# Nanobody replacements against ribosome-binding factor A

Target, ribosome-binding factor A from Bryobacterales (possibly a single domain): MDELRTRRVSETMREELSELIRFESSDPRLAEVDVTEVIVASDLRRADVLVSLPPGEAARQAALEGLEHARGYLKRQLAQRIDVHRMPELRFVPDSETSGAPLGRLLRRIRRGRPREDAPGKPE

Starting nanobody: QVQLVESGGGLVQAGDSLRLSCAASGRTDSIQLMAWFRQAPGKEREFVAAISLRSGRPYYADSVRGRFTISKDNAKNTVNLRMNSLKSEDTAIYYCAAPAKRGNVRIPDPGDYDYWGQGTQVTVSS

Computed backbone of the complex, before any changes:
Amino acid sequence: MDELRTRRVSETMREELSELIRFESSDPRLAEVDVTEVIVASDLRRADVLVSLPPGEAARQAALEGLEHARGYLKRQLAQRIDVHRMPELRFVPDSETSGAPLGRLLRRIRRGRPREDAPGKPE
Amino acid sequence: QVQLVESGGGLVQAGDSLRLSCAASGRTDSIQLMAWFRQAPGKEREFVAAISLRSGRPYYADSVRGRFTISKDNAKNTVNLRMNSLKSEDTAIYYCAAPAKRGNVRIPDPGDYDYWGQGTQVTVSS
Repeated sequence: MDELRTRRVSETMREELSELIRFESSDPRLAEVDVTEVIVASDLRRADVLVSLPPGEAARQAALEGLEHARGYLKRQLAQRIDVHRMPELRFVPDSETSGAPLGRLLRRIRRGRPREDAPGKPE
Repeated sequence: QVQLVESGGGLVQAGDSLRLSCAASGRTDSIQLMAWFRQAPGKEREFVAAISLRSGRPYYADSVRGRFTISKDNAKNTVNLRMNSLKSEDTAIYYCAAPAKRGNVRIPDPGDYDYWGQGTQVTVSS
């Protein structure tokens, strides 16, 4: 998929995931989760979903567990809303230990200049 | 700082159609969802329909799906509810509502809504 379409899909996914989390999730662990950016691989195998999490170690961990618990639901709902040949697997990435916004901008710059290769899978 | 005003209620017969409108005014740039609730005498307020002001995606209670249509008109800051095939059980006061900007919104839960209109009466006679 070319770079322009990949960017459009990424932006559309960010908007739709934000709406799903705010309006179509009943999990209280997700109440303060915001989707700040989505970075979709050009082969559509993976989407890094950058998220702003609530403050505090316990609340951050609960939010990540809630996102992992909801992953299949979010992917299924997203598949009904976005027209792509393959729906990528969602990988949730905290946008910063303190706020998320500065790290998210940095990750966008790094990814934009770079790789076609799959990132190695990592346990969360 | 947001005001919601319903209009279009009235007395109709079963099988008729009716169109409700909700006009939003004030600081409306923070509103991303608008919903209709209704309350019949002696009953709790129940969800009818909602629409995302960003995407236009509608949400419906099962009792009205297929009969009611919610739509938005962003140029007029209004949300409309077209009610077809009305039944006597649709008799209620209909309220327009919107949540404040932050947090999850359980769309069917009236407790998640911060702004409410005065309500408009819909009466469906047999």

The site was largely helical, with target Glu15, Glu16 and Glu19 forming an acidic stretch beside Arg22 and Phe23. The nanobody's CDR2 faced the glutamates, while CDR1 and CDR3 met Arg22 and Phe23. Numbering runs sequentially along each chain, not by an antibody scheme.

All structures and outcomes were computed, not measured. Each variant was made from the best design so far, called the working design, and compared with it.

## Ser52 to Gly and Arg102 to Tyr

The predicted call for this pair was that binding fell sharply. In CDR2, Ser52 had hydrogen-bonded to target Glu19, which glycine's missing side chain cannot do. In CDR3, Arg102 had only brushed target Arg22 and Asp34. The variant had no reliable pose, and neither replacement could be singled out.

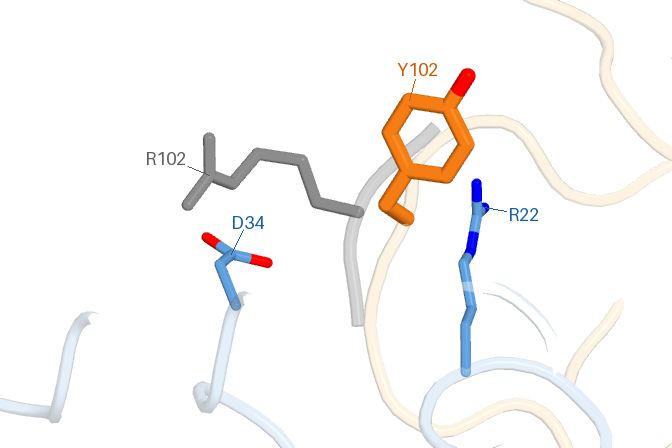
Arg102 to Tyr near target Arg22 and Asp34, overlaid on the earlier pose, with the old side chain gray, the new one orange and target residues blue. Only one of the repeated predictions is pictured each time, with dashes for its possible hydrogen bonds; a bond that most other predictions lack is treated as absent in the text.

## Arg54 to Lys and Ser55 to Asp

These CDR2 replacements were expected to weaken the complex greatly. Arg54 had formed salt bridges with target Glu15, Glu16 and Glu19, and Ser55 had hydrogen-bonded to Glu19. No dependable pose emerged. Lysine kept the positive charge, but aspartate may have been repelled by the glutamates.

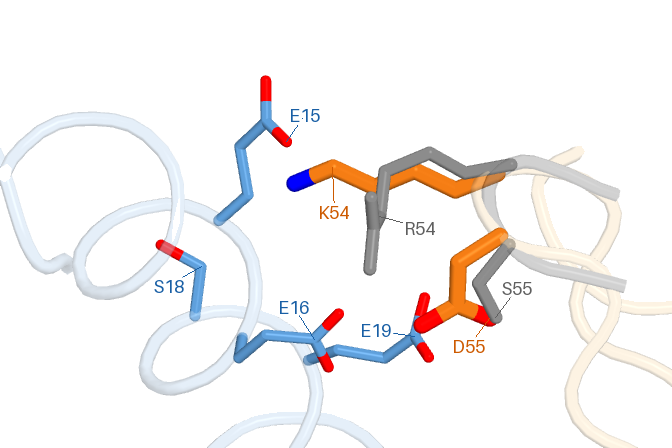
Arg54 to Lys and Ser55 to Asp, overlaid on the earlier pose, with target Glu15, Glu16 and Glu19.

## Ser55 to Arg and Ile107 to Leu

Relative to the working design, this pair raised the modelled affinity. Where Ser55 had hydrogen-bonded to target Glu19, Arg55 lay against the acidic stretch, formed salt bridges with Glu15 and Glu16, and made a backbone hydrogen bond to Glu19. Binder Ser52 also gained packing against target Phe23, which CDR3's Leu107, like the isoleucine before it, only grazed.

A long cationic side chain plausibly suited the glutamates, although the replacements were not tested apart. Both were carried forward.

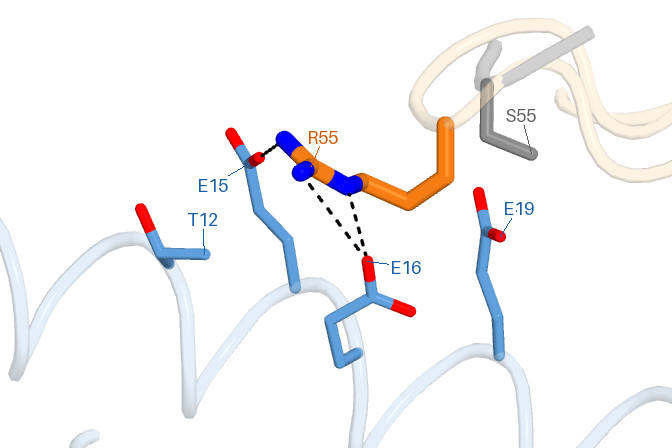
Ser55 to Arg with target Thr12, Glu15, Glu16 and Glu19.

## Leu33 to Met and Leu107 to Tyr

Here the prediction was a steep drop in binding. In CDR1, Met33 rested against target Phe23 as Leu33 had, and Tyr107 touched that ring as lightly as Leu107 had. The contacts did not explain the loss, and both leucines stayed.

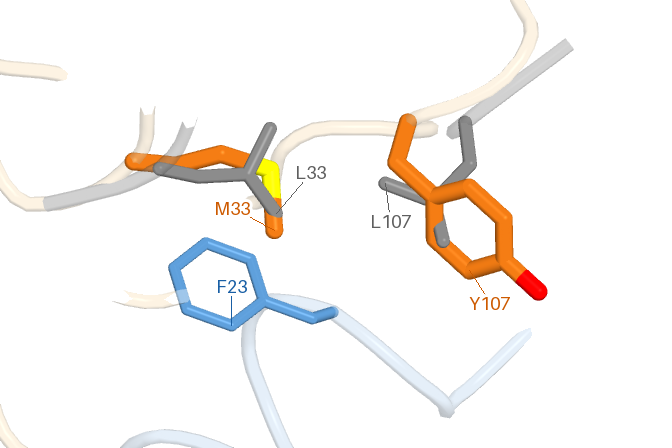
Leu33 to Met and Leu107 to Tyr beside target Phe23.

## Leu33 to Phe and Arg54 to Tyr

These aromatic replacements were expected to leave the complex much weaker. Leu33 had packed against target Phe23, and Arg54 had paired with Glu15. The variant could not be placed with confidence. Crowding at Phe23, the loss of a positive charge, or both could have been responsible.

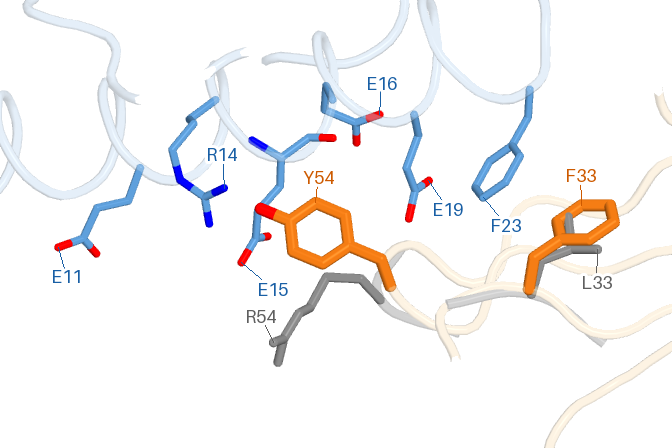
Arg54 to Tyr and Leu33 to Phe, overlaid on the earlier pose, with target residues including Glu15, Glu19 and Phe23.

## Arg57 to Pro and Gly103 to Gln

Computed affinity fell far below that of the working design with this pair. CDR2's Arg57 had leaned on target Arg81 despite their like charges, and CDR3's Gly103 had made a backbone hydrogen bond to target Arg22. No trustworthy pose was found. Introducing proline and removing glycine both restrict the backbone, so either loop may have lost its shape.

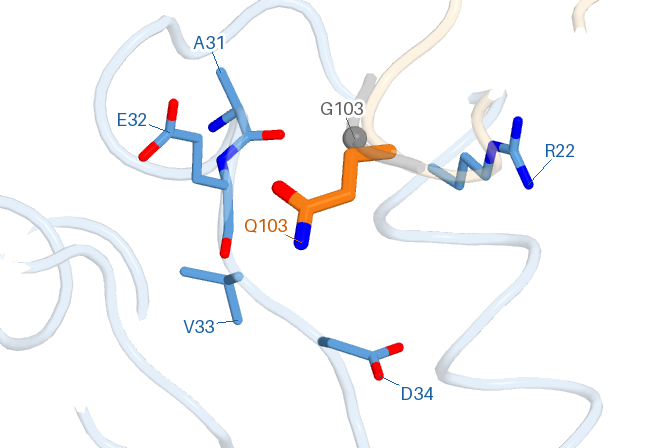
Gly103 to Gln, overlaid on the earlier pose, with target Arg22 and Ala31 through Asp34.

## Leu33 to Asn and Arg102 to Tyr

The call was for much poorer predicted binding. Asparagine put a polar group where Leu33 had met target Phe23, and tyrosine removed the charge behind the salt bridge that Arg102 now made with target Asp34. The pose was uncertain. Tyr102 had again come with another replacement, so its own effect remained unknown.

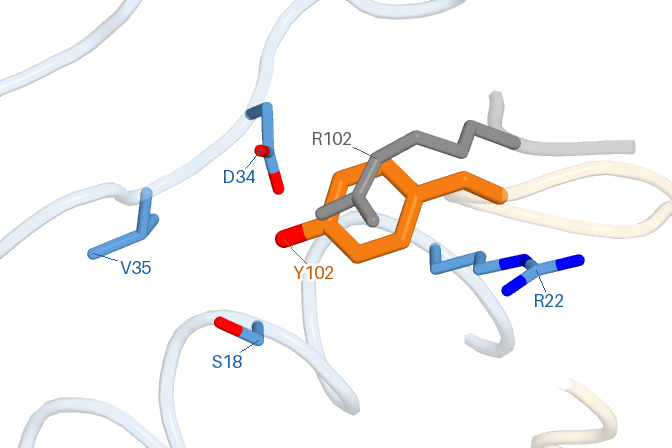
Arg102 to Tyr, overlaid on the earlier pose, with target Ser18, Arg22, Asp34 and Val35.

## Gln32 to Asp

This CDR1 replacement was expected to strengthen the complex. Gln32 had hydrogen-bonded to target Arg22, whereas Asp32 formed a salt bridge with it and packed against both Arg22 and Phe23. The gain probably came from giving that arginine an oppositely charged partner. Asp32 joined the working design.

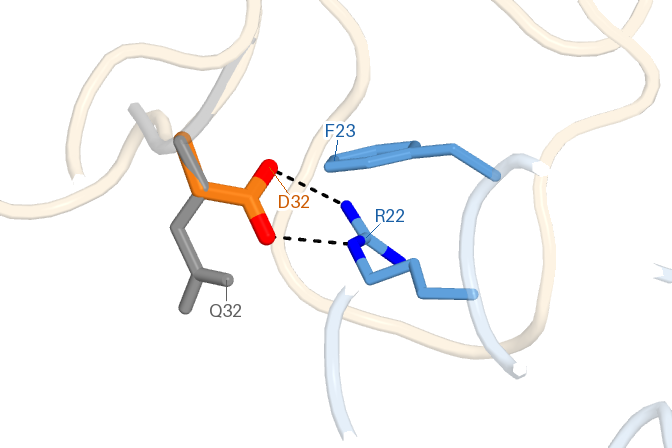
Gln32 to Asp with target Arg22 and Phe23, the old binder overlaid on the new pose.

## Arg54 to Trp

Tryptophan here lowered the modelled affinity. Arg54 had packed against target Glu15 and formed a salt bridge with it, while Trp54 only skimmed Glu15 and Glu19. That pairing was apparently worth more than relief from the like charge of nearby target Arg14. Arg54 was retained.

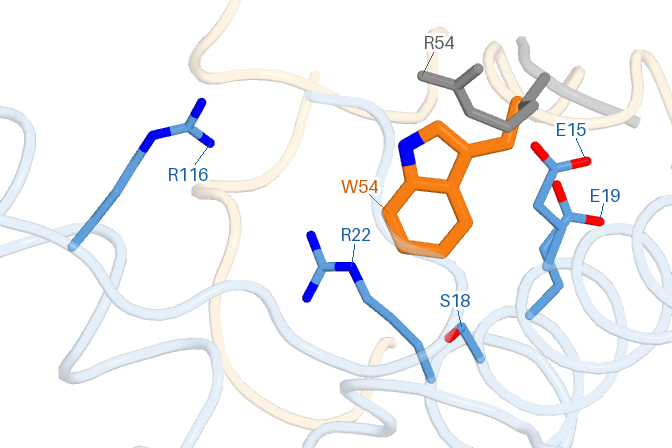
Arg54 to Trp with target residues including Glu15, Ser18 and Glu19.

## Arg55 to Phe

The prediction for this replacement was sharply reduced binding. Phe55 still lay against target Glu15 and Glu19, but Arg55's salt bridges and backbone hydrogen bond were gone. Binder Arg54 also lost its hold on Glu15, and Ser52 its packing against Phe23. Bulk without charge seemed insufficient to seat CDR2, so Arg55 stayed.

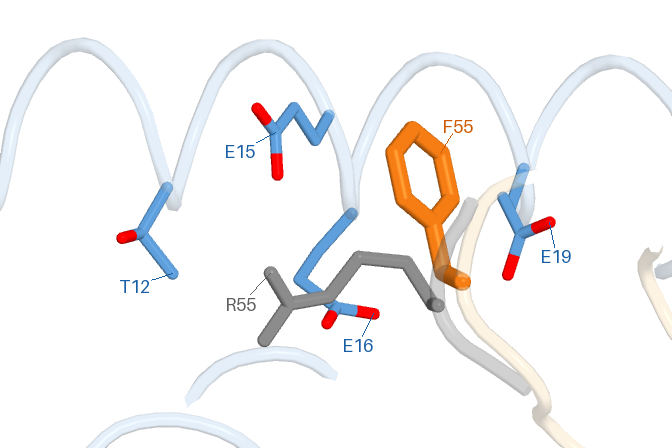
Arg55 to Phe with target Thr12, Glu15, Glu16 and Glu19.

## Ser52 to Asn and Leu107 to Thr

Together, these were expected to weaken the complex considerably. Asn52 kept the hydrogen bond to target Glu19 but lost the packing against Phe23. Leu107, by now packed against that ring, gave way to a threonine that hydrogen-bonded to Phe23's backbone.

Binder Arg55 and Arg57 gained salt bridges to Glu19, while Asp32 and Arg54 lost packing against Arg22 and Glu15, respectively. The new polar contacts apparently did not make up for the looser fit, and the variant was set aside.

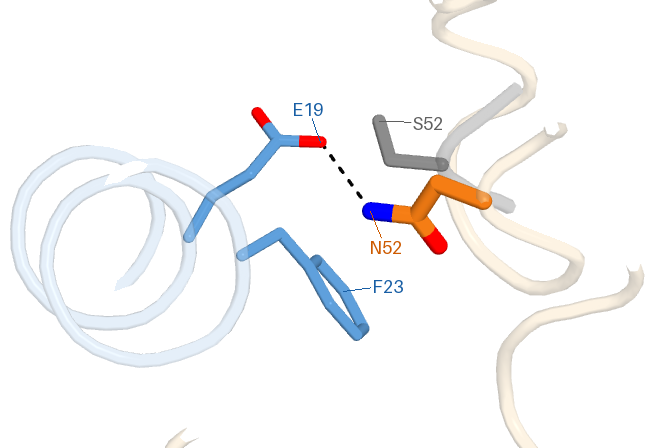
Ser52 to Asn with target Glu19 and Phe23.

## Leu107 to Asn

Against the working design, predicted affinity was lowered. Leu107 had packed against target Phe23, but Asn107 made no stable contact and the pose shifted. Binder Arg102 moved against target Arg22, a like charge, while Asp32 lost its packing there and Arg54 lost its contacts with Glu15. This suggested that the nonpolar leucine helped hold the pose, and it was kept.

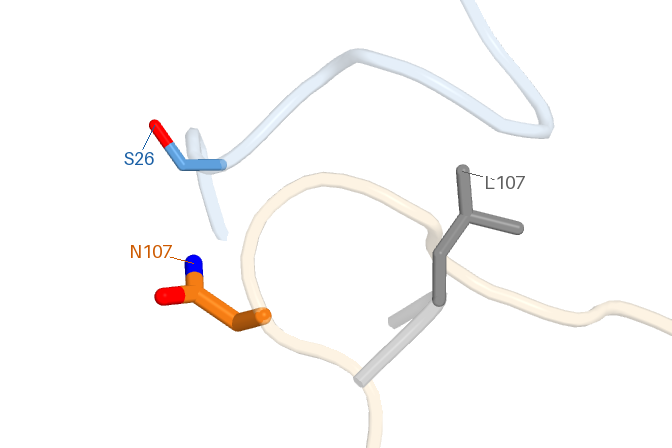
Leu107 to Asn near target Ser26, the old binder overlaid on the new pose.

## Asn104 to Leu

The predicted call for this CDR3 replacement was that binding rose. Asn104 had hydrogen-bonded to the backbone of target Ile21 and Ala31 and rested against Ala31. Leu104 instead packed among Ile21, Ser26, Leu30 and Ala31. Covering this mostly nonpolar patch probably outweighed the lost hydrogen bonds. Leu104 was carried forward.

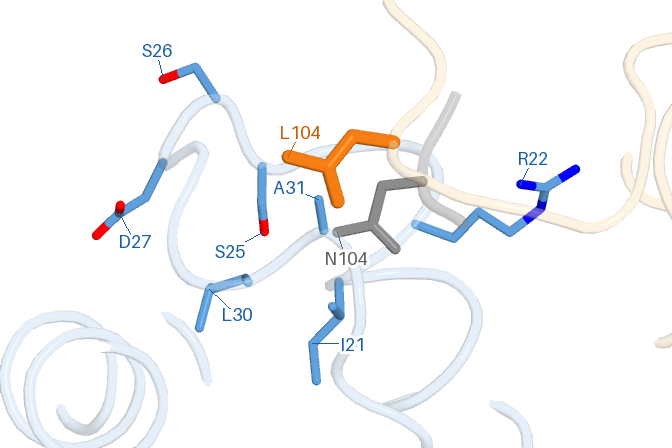
Asn104 to Leu with target residues including Ile21, Ser26, Leu30 and Ala31.

## Leu33 to Trp

This replacement was expected to weaken the complex severely. Leu33 had packed against target Phe23, and with tryptophan no reliable pose remained. The large indole may not have fitted. Leucine stayed, every alternative having fared badly, though only tryptophan was tested alone.

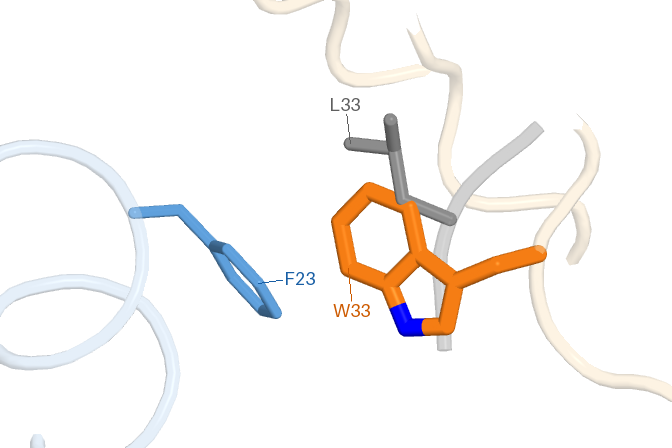
Leu33 to Trp beside target Phe23.

## Ser52 to Tyr and Arg55 to Asp

This pair left the computed affinity far below the working design's. Ser52 had fitted against target Glu19 and Phe23, and Arg55 had bridged to Glu15 and Glu16. The variant lacked a credible pose. Tyrosine may have been too large, and aspartate probably repelled the glutamates, but their effects could not be separated.

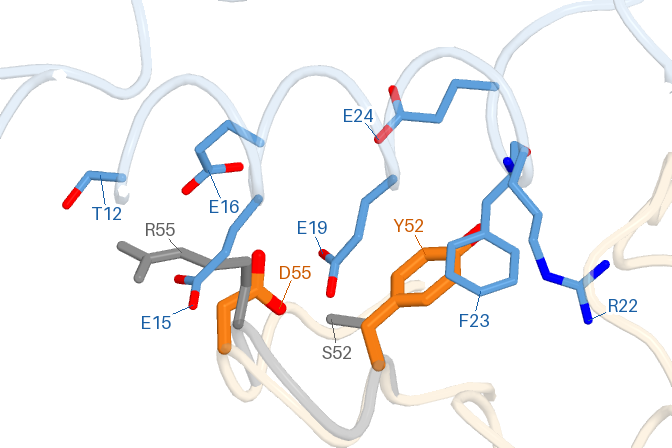
Arg55 to Asp and Ser52 to Tyr, overlaid on the earlier pose, with target residues including Glu15, Glu16, Glu19 and Phe23.

## The resulting design

The best design carried Gln32 to Asp, Ser55 to Arg, Asn104 to Leu and Ile107 to Leu. It was predicted to bind far better than the starting nanobody, and its interface was modelled with confidence.

Final sequence: QVQLVESGGGLVQAGDSLRLSCAASGRTDSIDLMAWFRQAPGKEREFVAAISLRRGRPYYADSVRGRFTISKDNAKNTVNLRMNSLKSEDTAIYYCAAPAKRGLVRLPDPGDYDYWGQGTQVTVSS

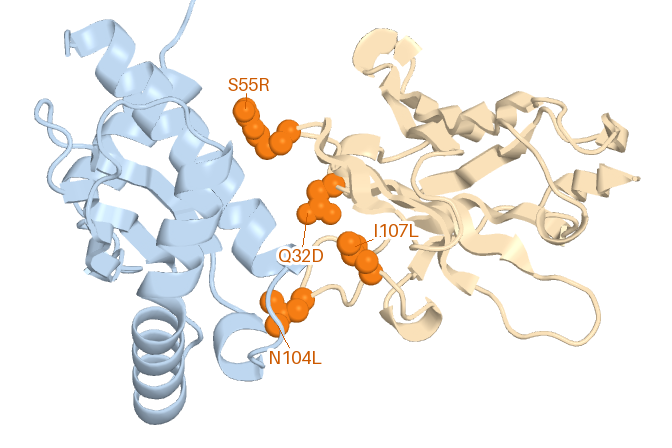
The whole final complex, with the target pale blue, the binder pale orange and side chains that differ from the start as orange spheres.

## What this target wants from a binder

The predictions favored charge matched to each part of the site: arginines at binder positions 54 and 55 for the target's acidic stretch, and aspartate at 32 for target Arg22. Arg22 also held the CDR3 backbone at positions 100, 102, 103 and 105, so that loop's shape appeared worth preserving. Binder Tyr59 contacted target Glu24, and Arg57 contacted Glu16 and Arg81, though neither was varied alone.

For packing, the predictions favored leucine at 104 against target Ile21, Leu30 and Ala31. Around target Phe23 they favored leucines at 33 and 107, alongside Val105 and a small serine at 52 that also hydrogen-bonded to Glu19.

Single replacements argued against aromatic side chains at 54 and 55, tryptophan at 33 and asparagine at 107. Aspartate at 55, other residues at 52, and Pro57, Tyr102 and Gln103 also looked unfavorable, but that evidence came only from paired replacements.